Designing a nanobody against a Vps16-like protein

The target is vacuolar protein sorting-associated protein 16 like, from Dissostichus eleginoides, and the sequence used may be a single domain. The site consists mostly of strands, with some loop and helix, and mixes charged, polar and hydrophobic side chains.

Target: MSFITANWNPLGEAFYRSWKSGPVVQVGWTVSDELLLVQEDGSVLIYDVFGTFKRHFSMGQEVVQSQVLEAQVFHSPYGTGVAIVTGSSRFTLATNIDDLKLRRLPEVPGLGPQSGSIVHMSVSFSYKYLALFTETGHLWDRPLHLQVSDQLGA

Starting binder, a 120-residue nanobody: QVQLQESGGGLVQAGGSLRLSCAASGRTLRIVDMAWFRQTPGKEREFVAAILWATGKTLYADSVKGRLTISRGNAKNTVSLQMNVLKPDDTAVYYCAALIDDGDESIYYWGQGTQVTVSS

Backbone model:
């Protein structure tokens, strides 16, 4: 996994910061216009638009062992969320980064080693579904269920 | 019931040192990481430092790098923040935080805070 250096144009509108902190899997934006970076070891780093490091959190201990393959930063009425999938095809969800609660999502039935690695992941605009694309060319979707109580209300 | 308790705050002269400690208590603690934040009145809570429990990886805010050091404490389920070369700008309430895995979810817990005051 390559080391990423991020540079911003210094001529008035942007700031530049050299990145030396390890491999980045995904970059997204928080609802507060902060940059959110997900690293391969599950570290999540948040910078303001000027490149000032604001905070860190982890996507869980299991992630450290299996590494993040794909991540998605998404938005819902609950706030800014992060979904990740690991090399072991395990899913972890942070529903709201500002009130952090990490939840392991159930395994996807039928998704296994024969599907190959997940190479793309997307959260639906309504935040209710997670789409997965594998290196063998299969497309999967699954419910996201941001809160357990949402499952009981139907 | 997970509880976090900070200690070690107080009044210190600029250039001085303090060591903060935070202990996590409760049944069946599986700590994912522990962190320190700080807050001055009228401002948002600011990240200071974090340590990942499994690897010992540490991260620091730019404003404290080289002066503050996070490490595991001597007692089980504790974290320390060694604070050196303190500046008046370091005056704040320091909060301990921990991400703790209960098997189904990992939830971020917060302590009540300990005051650090750095006089000129």

All structures and binding effects here are computed estimates that only experiments could confirm. Numbering runs sequentially along each chain, without an antibody scheme. Each design is made from, and compared with, the current lead, initially the starting binder.

Q: In the binder's third binding loop, CDR3, Asp101 forms a salt bridge with target Arg104, while Asp104 grazes target Leu102, Arg103 and Arg104. Does D101N with D104L help or hurt?

A: It hurts predicted binding. No reliable pose emerges. Removing two negative charges near arginines may be costly, but neither substitution is isolated.

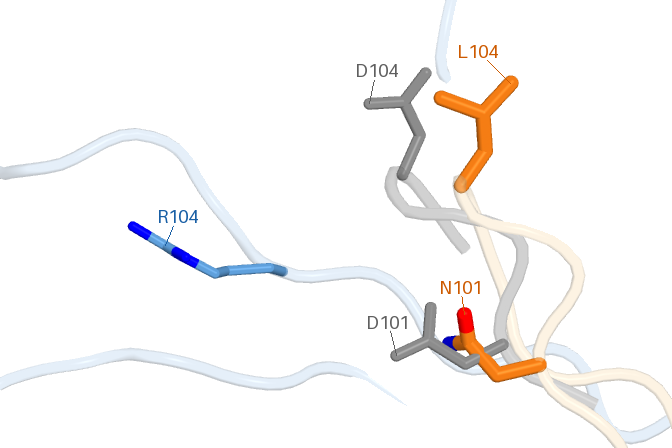
D101N and D104L near target Arg104, with old side chains gray, new ones orange and target residues blue. The close-ups each come from a single predicted structure, whose polar contacts are dashed; a bond that most other predictions lack is treated as absent in the text.

Q: Binder Leu99, in CDR3, rests against target Ser58, Leu100 and Leu102. Does L99I, with D104G at the lightly touching position, reduce the binder's hold?

A: Yes, the predicted hold is reduced. The new contacts are uncertain. Isoleucine branches nearer the backbone and may fit less well, or glycine may loosen the loop.

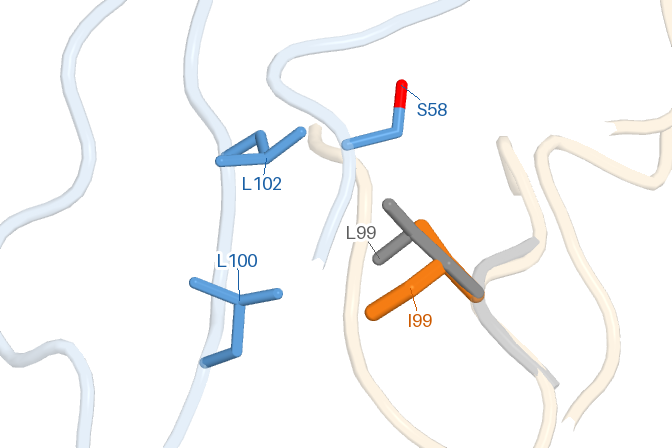
L99I laid onto the earlier pose, with target Ser58, Leu100 and Leu102.

Q: If L99P replaces that same packing leucine, again alongside D104G, does the binder lose grip?

A: Yes, its modelled grip loosens. The design cannot be placed confidently. Proline restricts the backbone while glycine frees it, so either could reshape CDR3.

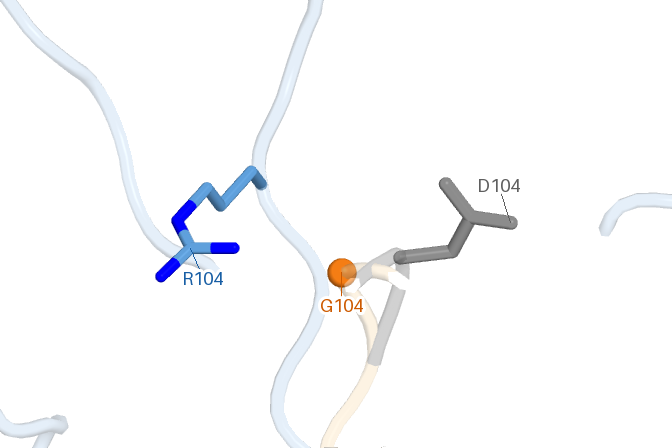
D104G laid onto the earlier pose, with target Arg104.

Q: Does L99W alone, enlarging the binder side chain that meets target Ser58, Leu100 and Leu102, help or hurt?

A: It is predicted to hurt. The pose is unresolved, but tryptophan may be too bulky for a space that accommodates leucine.

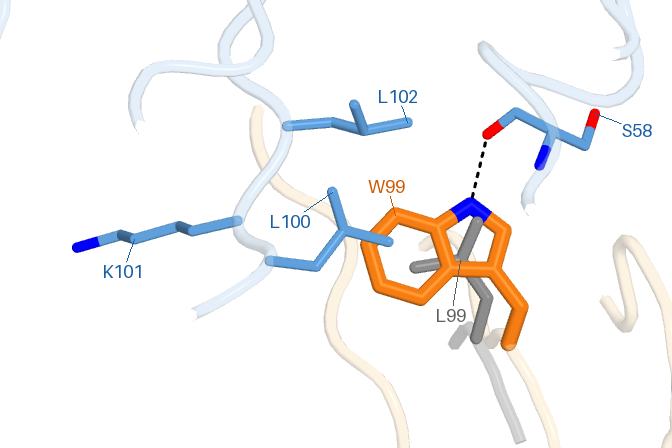
L99W with target Ser58, Leu100, Lys101 and Leu102.

Q: Binder Lys57, in CDR2, hydrogen-bonds to target Gln39 and Ser43 and pairs with target Asp41. Does K57R, with L99E beside the target's leucines, reduce the hold?

A: Yes, the computed hold weakens. No dependable contacts emerge. Glutamate plausibly suits hydrophobic neighbours poorly, though arginine, while still positive, could also disturb the polar network.

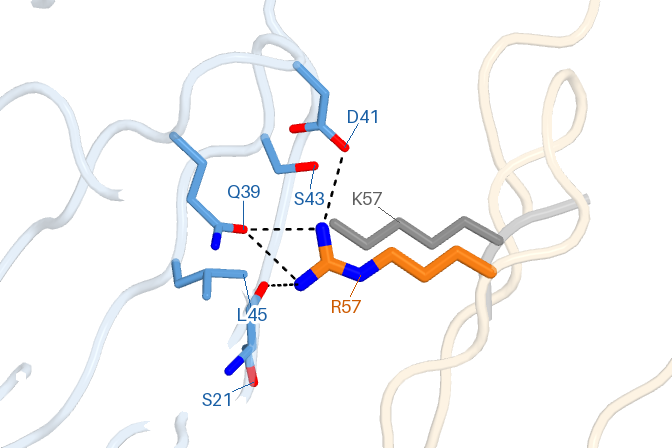
K57R with target Gln39, Asp41, Ser43 and their neighbours.

Q: Binder Ser106, in CDR3, lies against target Leu102, their backbones hydrogen-bonded. If S106H is made with D104H at the grazing position nearby, does the binder lose grip?

A: Yes, its grip is expected to loosen. Its placement is uncertain, but two added rings might crowd the backbone pairing.

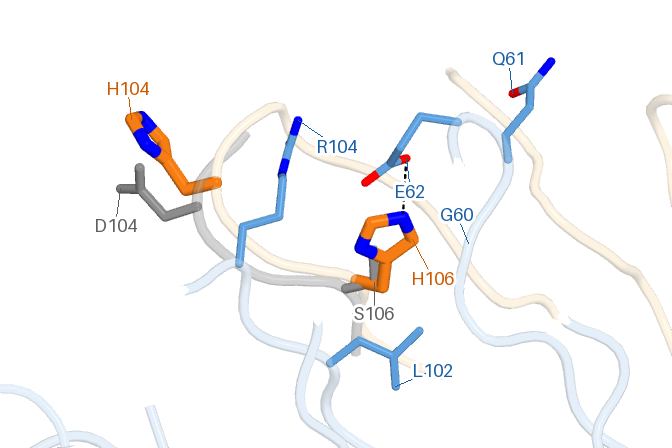
D104H and S106H with target Gly60, Gln61, Glu62, Leu102 and Arg104.

Q: Binder Lys57 and Asp101 form salt bridges with target Asp41 and Arg104, respectively. Does K57Q with D101E help or hurt?

A: It hurts in the prediction. There is no trustworthy pose. Glutamine lacks the charge for the first bridge, a possible cause that this pair cannot establish.

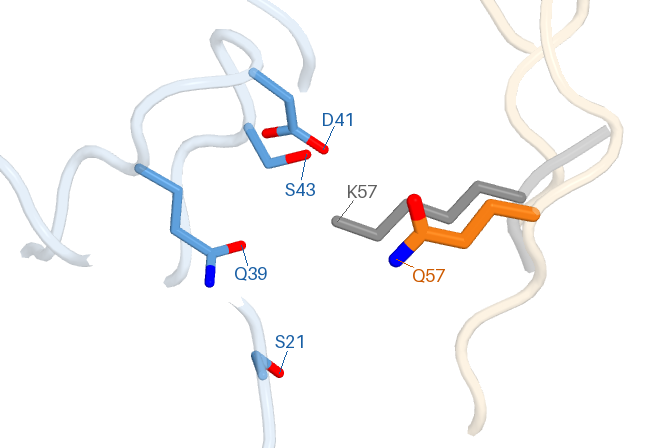
K57Q with target Ser21, Gln39, Asp41 and Ser43.

Q: Binder Tyr108, in CDR3, leans on target Leu100. Does Y108V reduce how well the binder holds on?

A: Yes, the modelled hold is reduced. The contacts are unresolved, but short, branched valine may fail to reach the leucine.

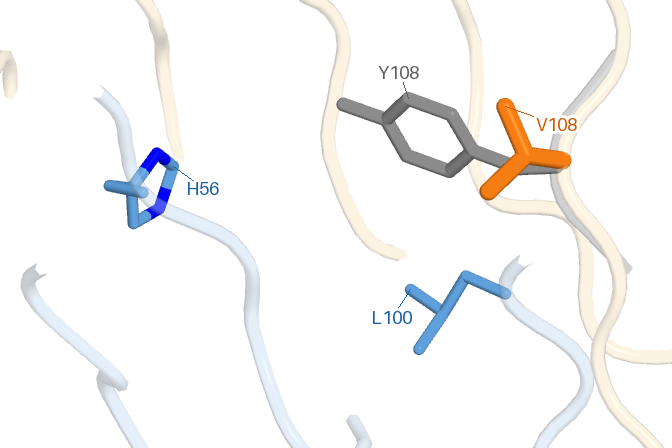
Y108V with target His56 and Leu100.

Q: Binder Ala54, in CDR2, touches target Gln61, and binder Ile107, in CDR3, touches target Lys101. With A54N and I107W, does the binder lose grip?

A: Yes, its predicted grip loosens. No clear pose results. Both side chains grow, and either might crowd its partner.

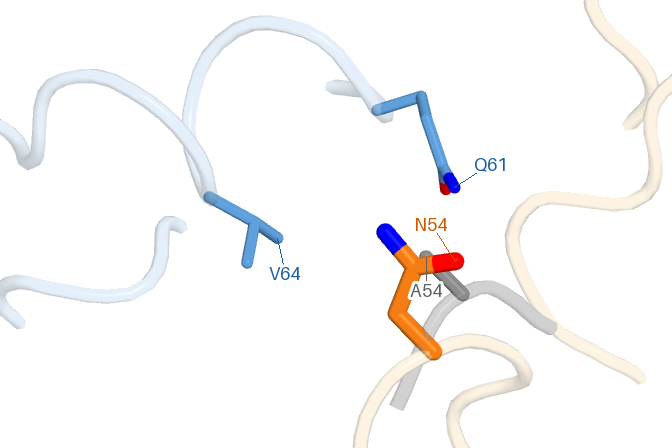
A54N with target Gln61 and Val64.

Q: Does L99V, shortening the binder side chain against target Ser58, Leu100 and Leu102, help or hurt?

A: It hurts computed binding. The pose is uncertain, but with both smaller valine and larger tryptophan faring worse alone, leucine's particular shape seems to matter.

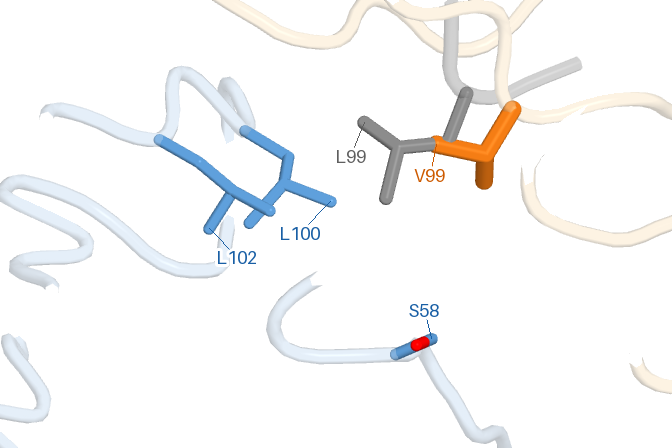
L99V with target Ser58, Leu100 and Leu102.

Q: Binder Thr28, in CDR1, has no lasting target contact, while binder Asp101 pairs with target Arg104. Does T28N with D101E reduce the hold?

A: No, the predicted hold becomes firmer, and both substitutions enter the current lead. Binder Asn28 still lacks a steady contact. Binder Glu101 keeps the bridge despite nearing negative target Glu62, and binder Asp104 now also packs and pairs with target Arg104. Binder Gly103 loses its backbone hydrogen bond to that arginine, and binder Glu105 its packing against target Arg103. The longer acid may let the loop settle differently, though neither substitution is tested alone.

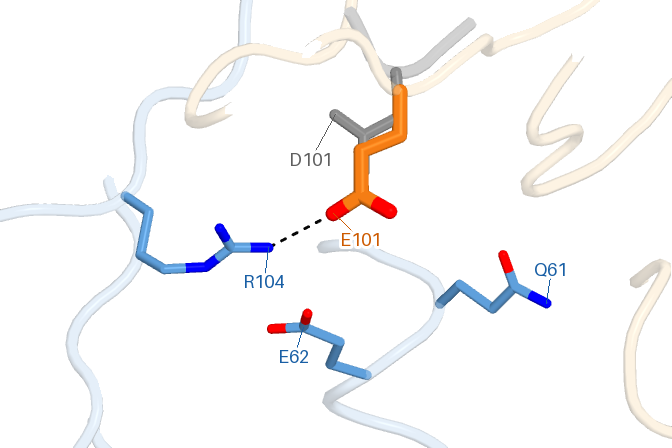
D101E with target Gln61, Glu62 and Arg104.

Q: In this current lead, CDR1 residue Asp33 only brushes target His56, Phe57 and Ser58. If D33S is made, does the binder lose grip?

A: Yes, its computed grip loosens. No reliable pose emerges, and such light contacts explain little. The aspartate does hydrogen-bond to the target's Ser58 backbone in the starting design, so its reach may matter.

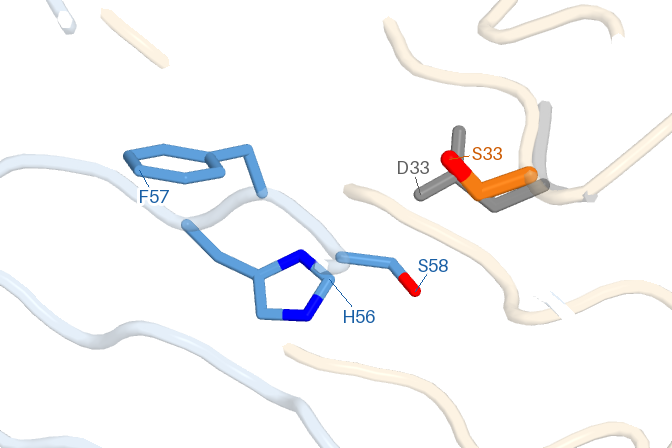
D33S with target His56, Phe57 and Ser58.

Q: Binder Val32, in CDR1, sits against target Gly60 and Gln61, and binder Glu101 bridges to target Arg104. Does V32Y with E101P help or hurt?

A: It hurts predicted binding greatly. The new contacts are unknown. Proline removes the charge and constrains the loop, while tyrosine may be too large; either could be responsible.

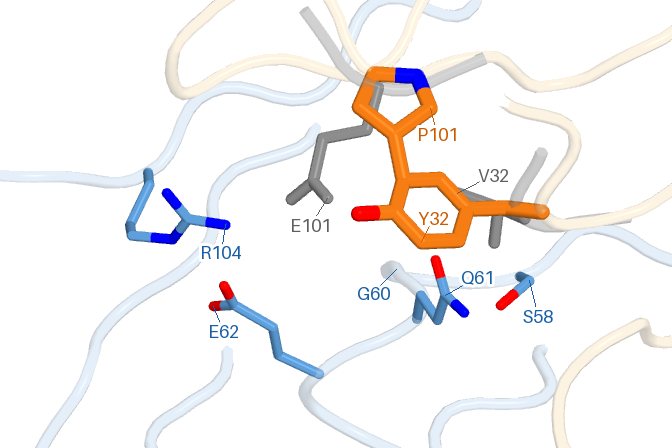
V32Y and E101P laid onto the earlier pose, with target Ser58, Gly60, Gln61, Glu62 and Arg104.

Q: Binder Glu101 lies near target Glu62 as well as target Arg104. Does reversing its charge with E101K reduce the hold?

A: Yes, the modelled hold falls sharply. Although no pose is dependable, this suggests that complementing the arginine matters more than avoiding the target's glutamate.

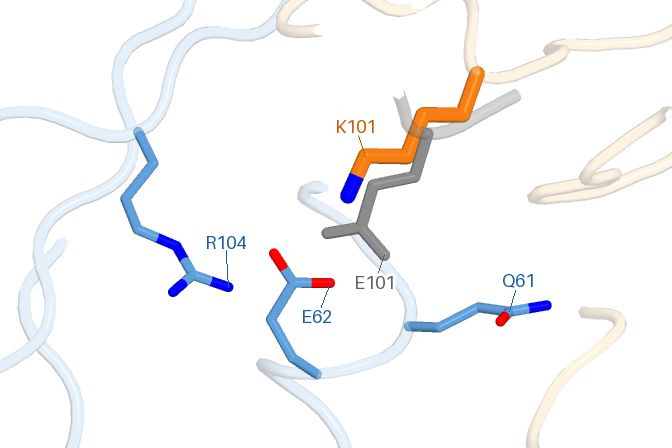
E101K with target Gln61, Glu62 and Arg104.

Q: Binder Leu59, in CDR2, contacts target His56, and binder Ser106 pairs backbones with target Leu102. With L59M and S106A, does the binder lose grip?

A: No, its predicted grip tightens, and both substitutions join the current lead. Binder Met59 reaches target Leu45 and His56, binder Ala106 keeps the packing and backbone bond, and binder Glu101 gains a hydrogen bond to the target's Gln61 backbone. Flexible methionine may fit better, or alanine may better suit a leucine neighbour; their effects cannot be separated.

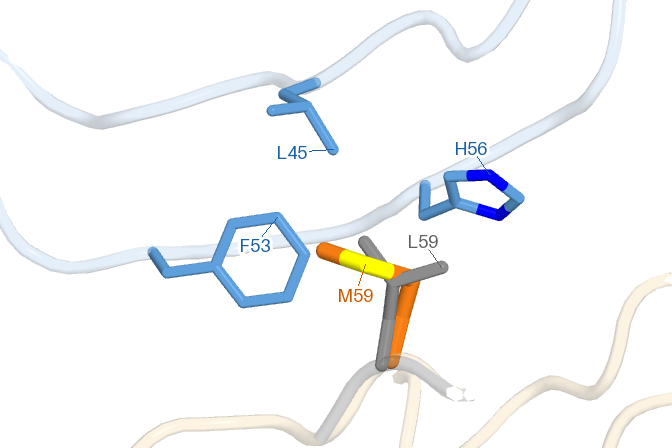
L59M with target Leu45, Phe53 and His56.

Q: Binder Leu52, in CDR2, skims target Asp41, Ser43, His56 and Ser58. Does L52V help or hurt?

A: It helps predicted binding greatly, and this design becomes the current lead. Valine itself makes little contact, but binder Asp33 gains hydrogen bonds to the side chain and backbone of target Ser58, and the binder's Ile31 backbone bonds to target Gln61. Binder Asp62 loses a hydrogen bond to the target's Phe53 backbone, and binder Leu99 its packing against target Ser58. The smaller side chain may let CDR1 settle closer.

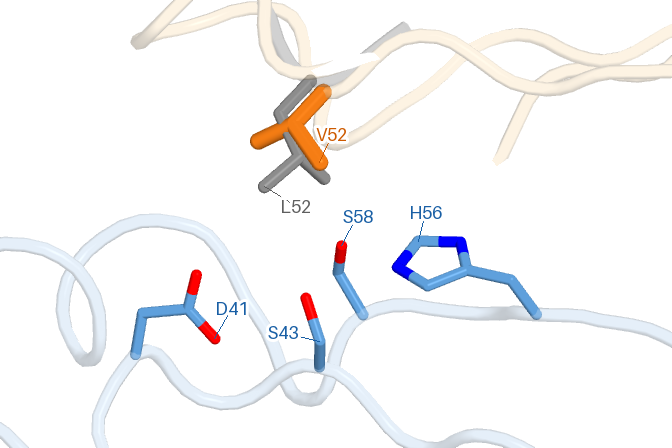
L52V with target Asp41, Ser43, His56 and Ser58.

Q: Binder Tyr108 still rests on target Leu100. Does Y108Q reduce the hold?

A: No, the computed hold is about the same, and the current lead keeps tyrosine. Glutamine retains the packing and adds a hydrogen bond between its backbone and the leucine's. Given valine's result in an earlier lead, length may matter more here than an aromatic ring.

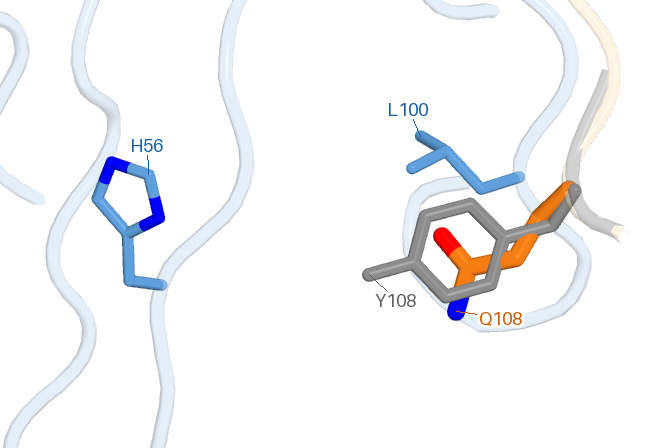
Y108Q with target His56 and Leu100.

The best design overall carries T28N, L52V, L59M, D101E and S106A. It is predicted to bind far better than the starting binder, with moderate confidence in its modelled interface.

Final sequence: QVQLQESGGGLVQAGGSLRLSCAASGRNLRIVDMAWFRQTPGKEREFVAAIVWATGKTMYADSVKGRLTISRGNAKNTVSLQMNVLKPDDTAVYYCAALIEDGDEAIYYWGQGTQVTVSS

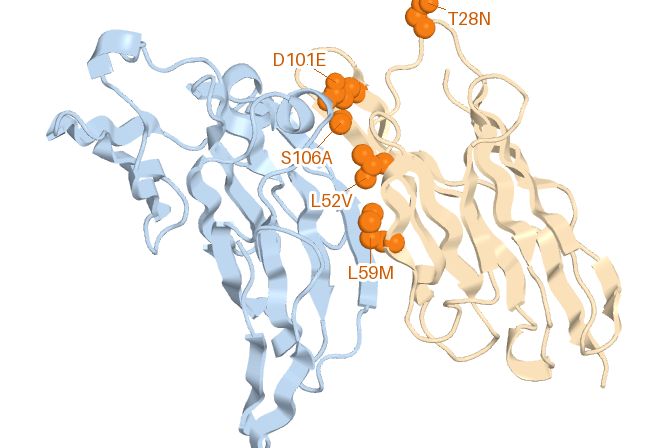
The final complex, with the target pale blue, the binder pale orange and substituted side chains as orange spheres.

The predictions favor a CDR3 that pairs backbones with target Leu102 and Arg104 and offers acids to this basic stretch. In the final model, binder Asp104 meets target Arg104, binder Glu105 meets target Lys101, and binder Glu101 hydrogen-bonds to target Gln61. They also favor leucine at binder position 99 and a long side chain at 108, both against target Leu100, with a small residue at binder position 106.

Elsewhere, the favored binder keeps Val32 against target Gly60 and Gln61, Asp33 at target Ser58, and positive Lys57 at target Asp41. Its compact Val52 appears to leave room, while its hydrophobic Met59 and framework Phe47 cover the area around target Phe53. The predictions argue against a positive charge at binder position 101, resizing the leucine at 99, serine at 33 and valine at 108. Proline in CDR3 and added bulk at binder positions 32, 54, 106 and 107 also look unfavorable, though that evidence comes only from paired substitutions.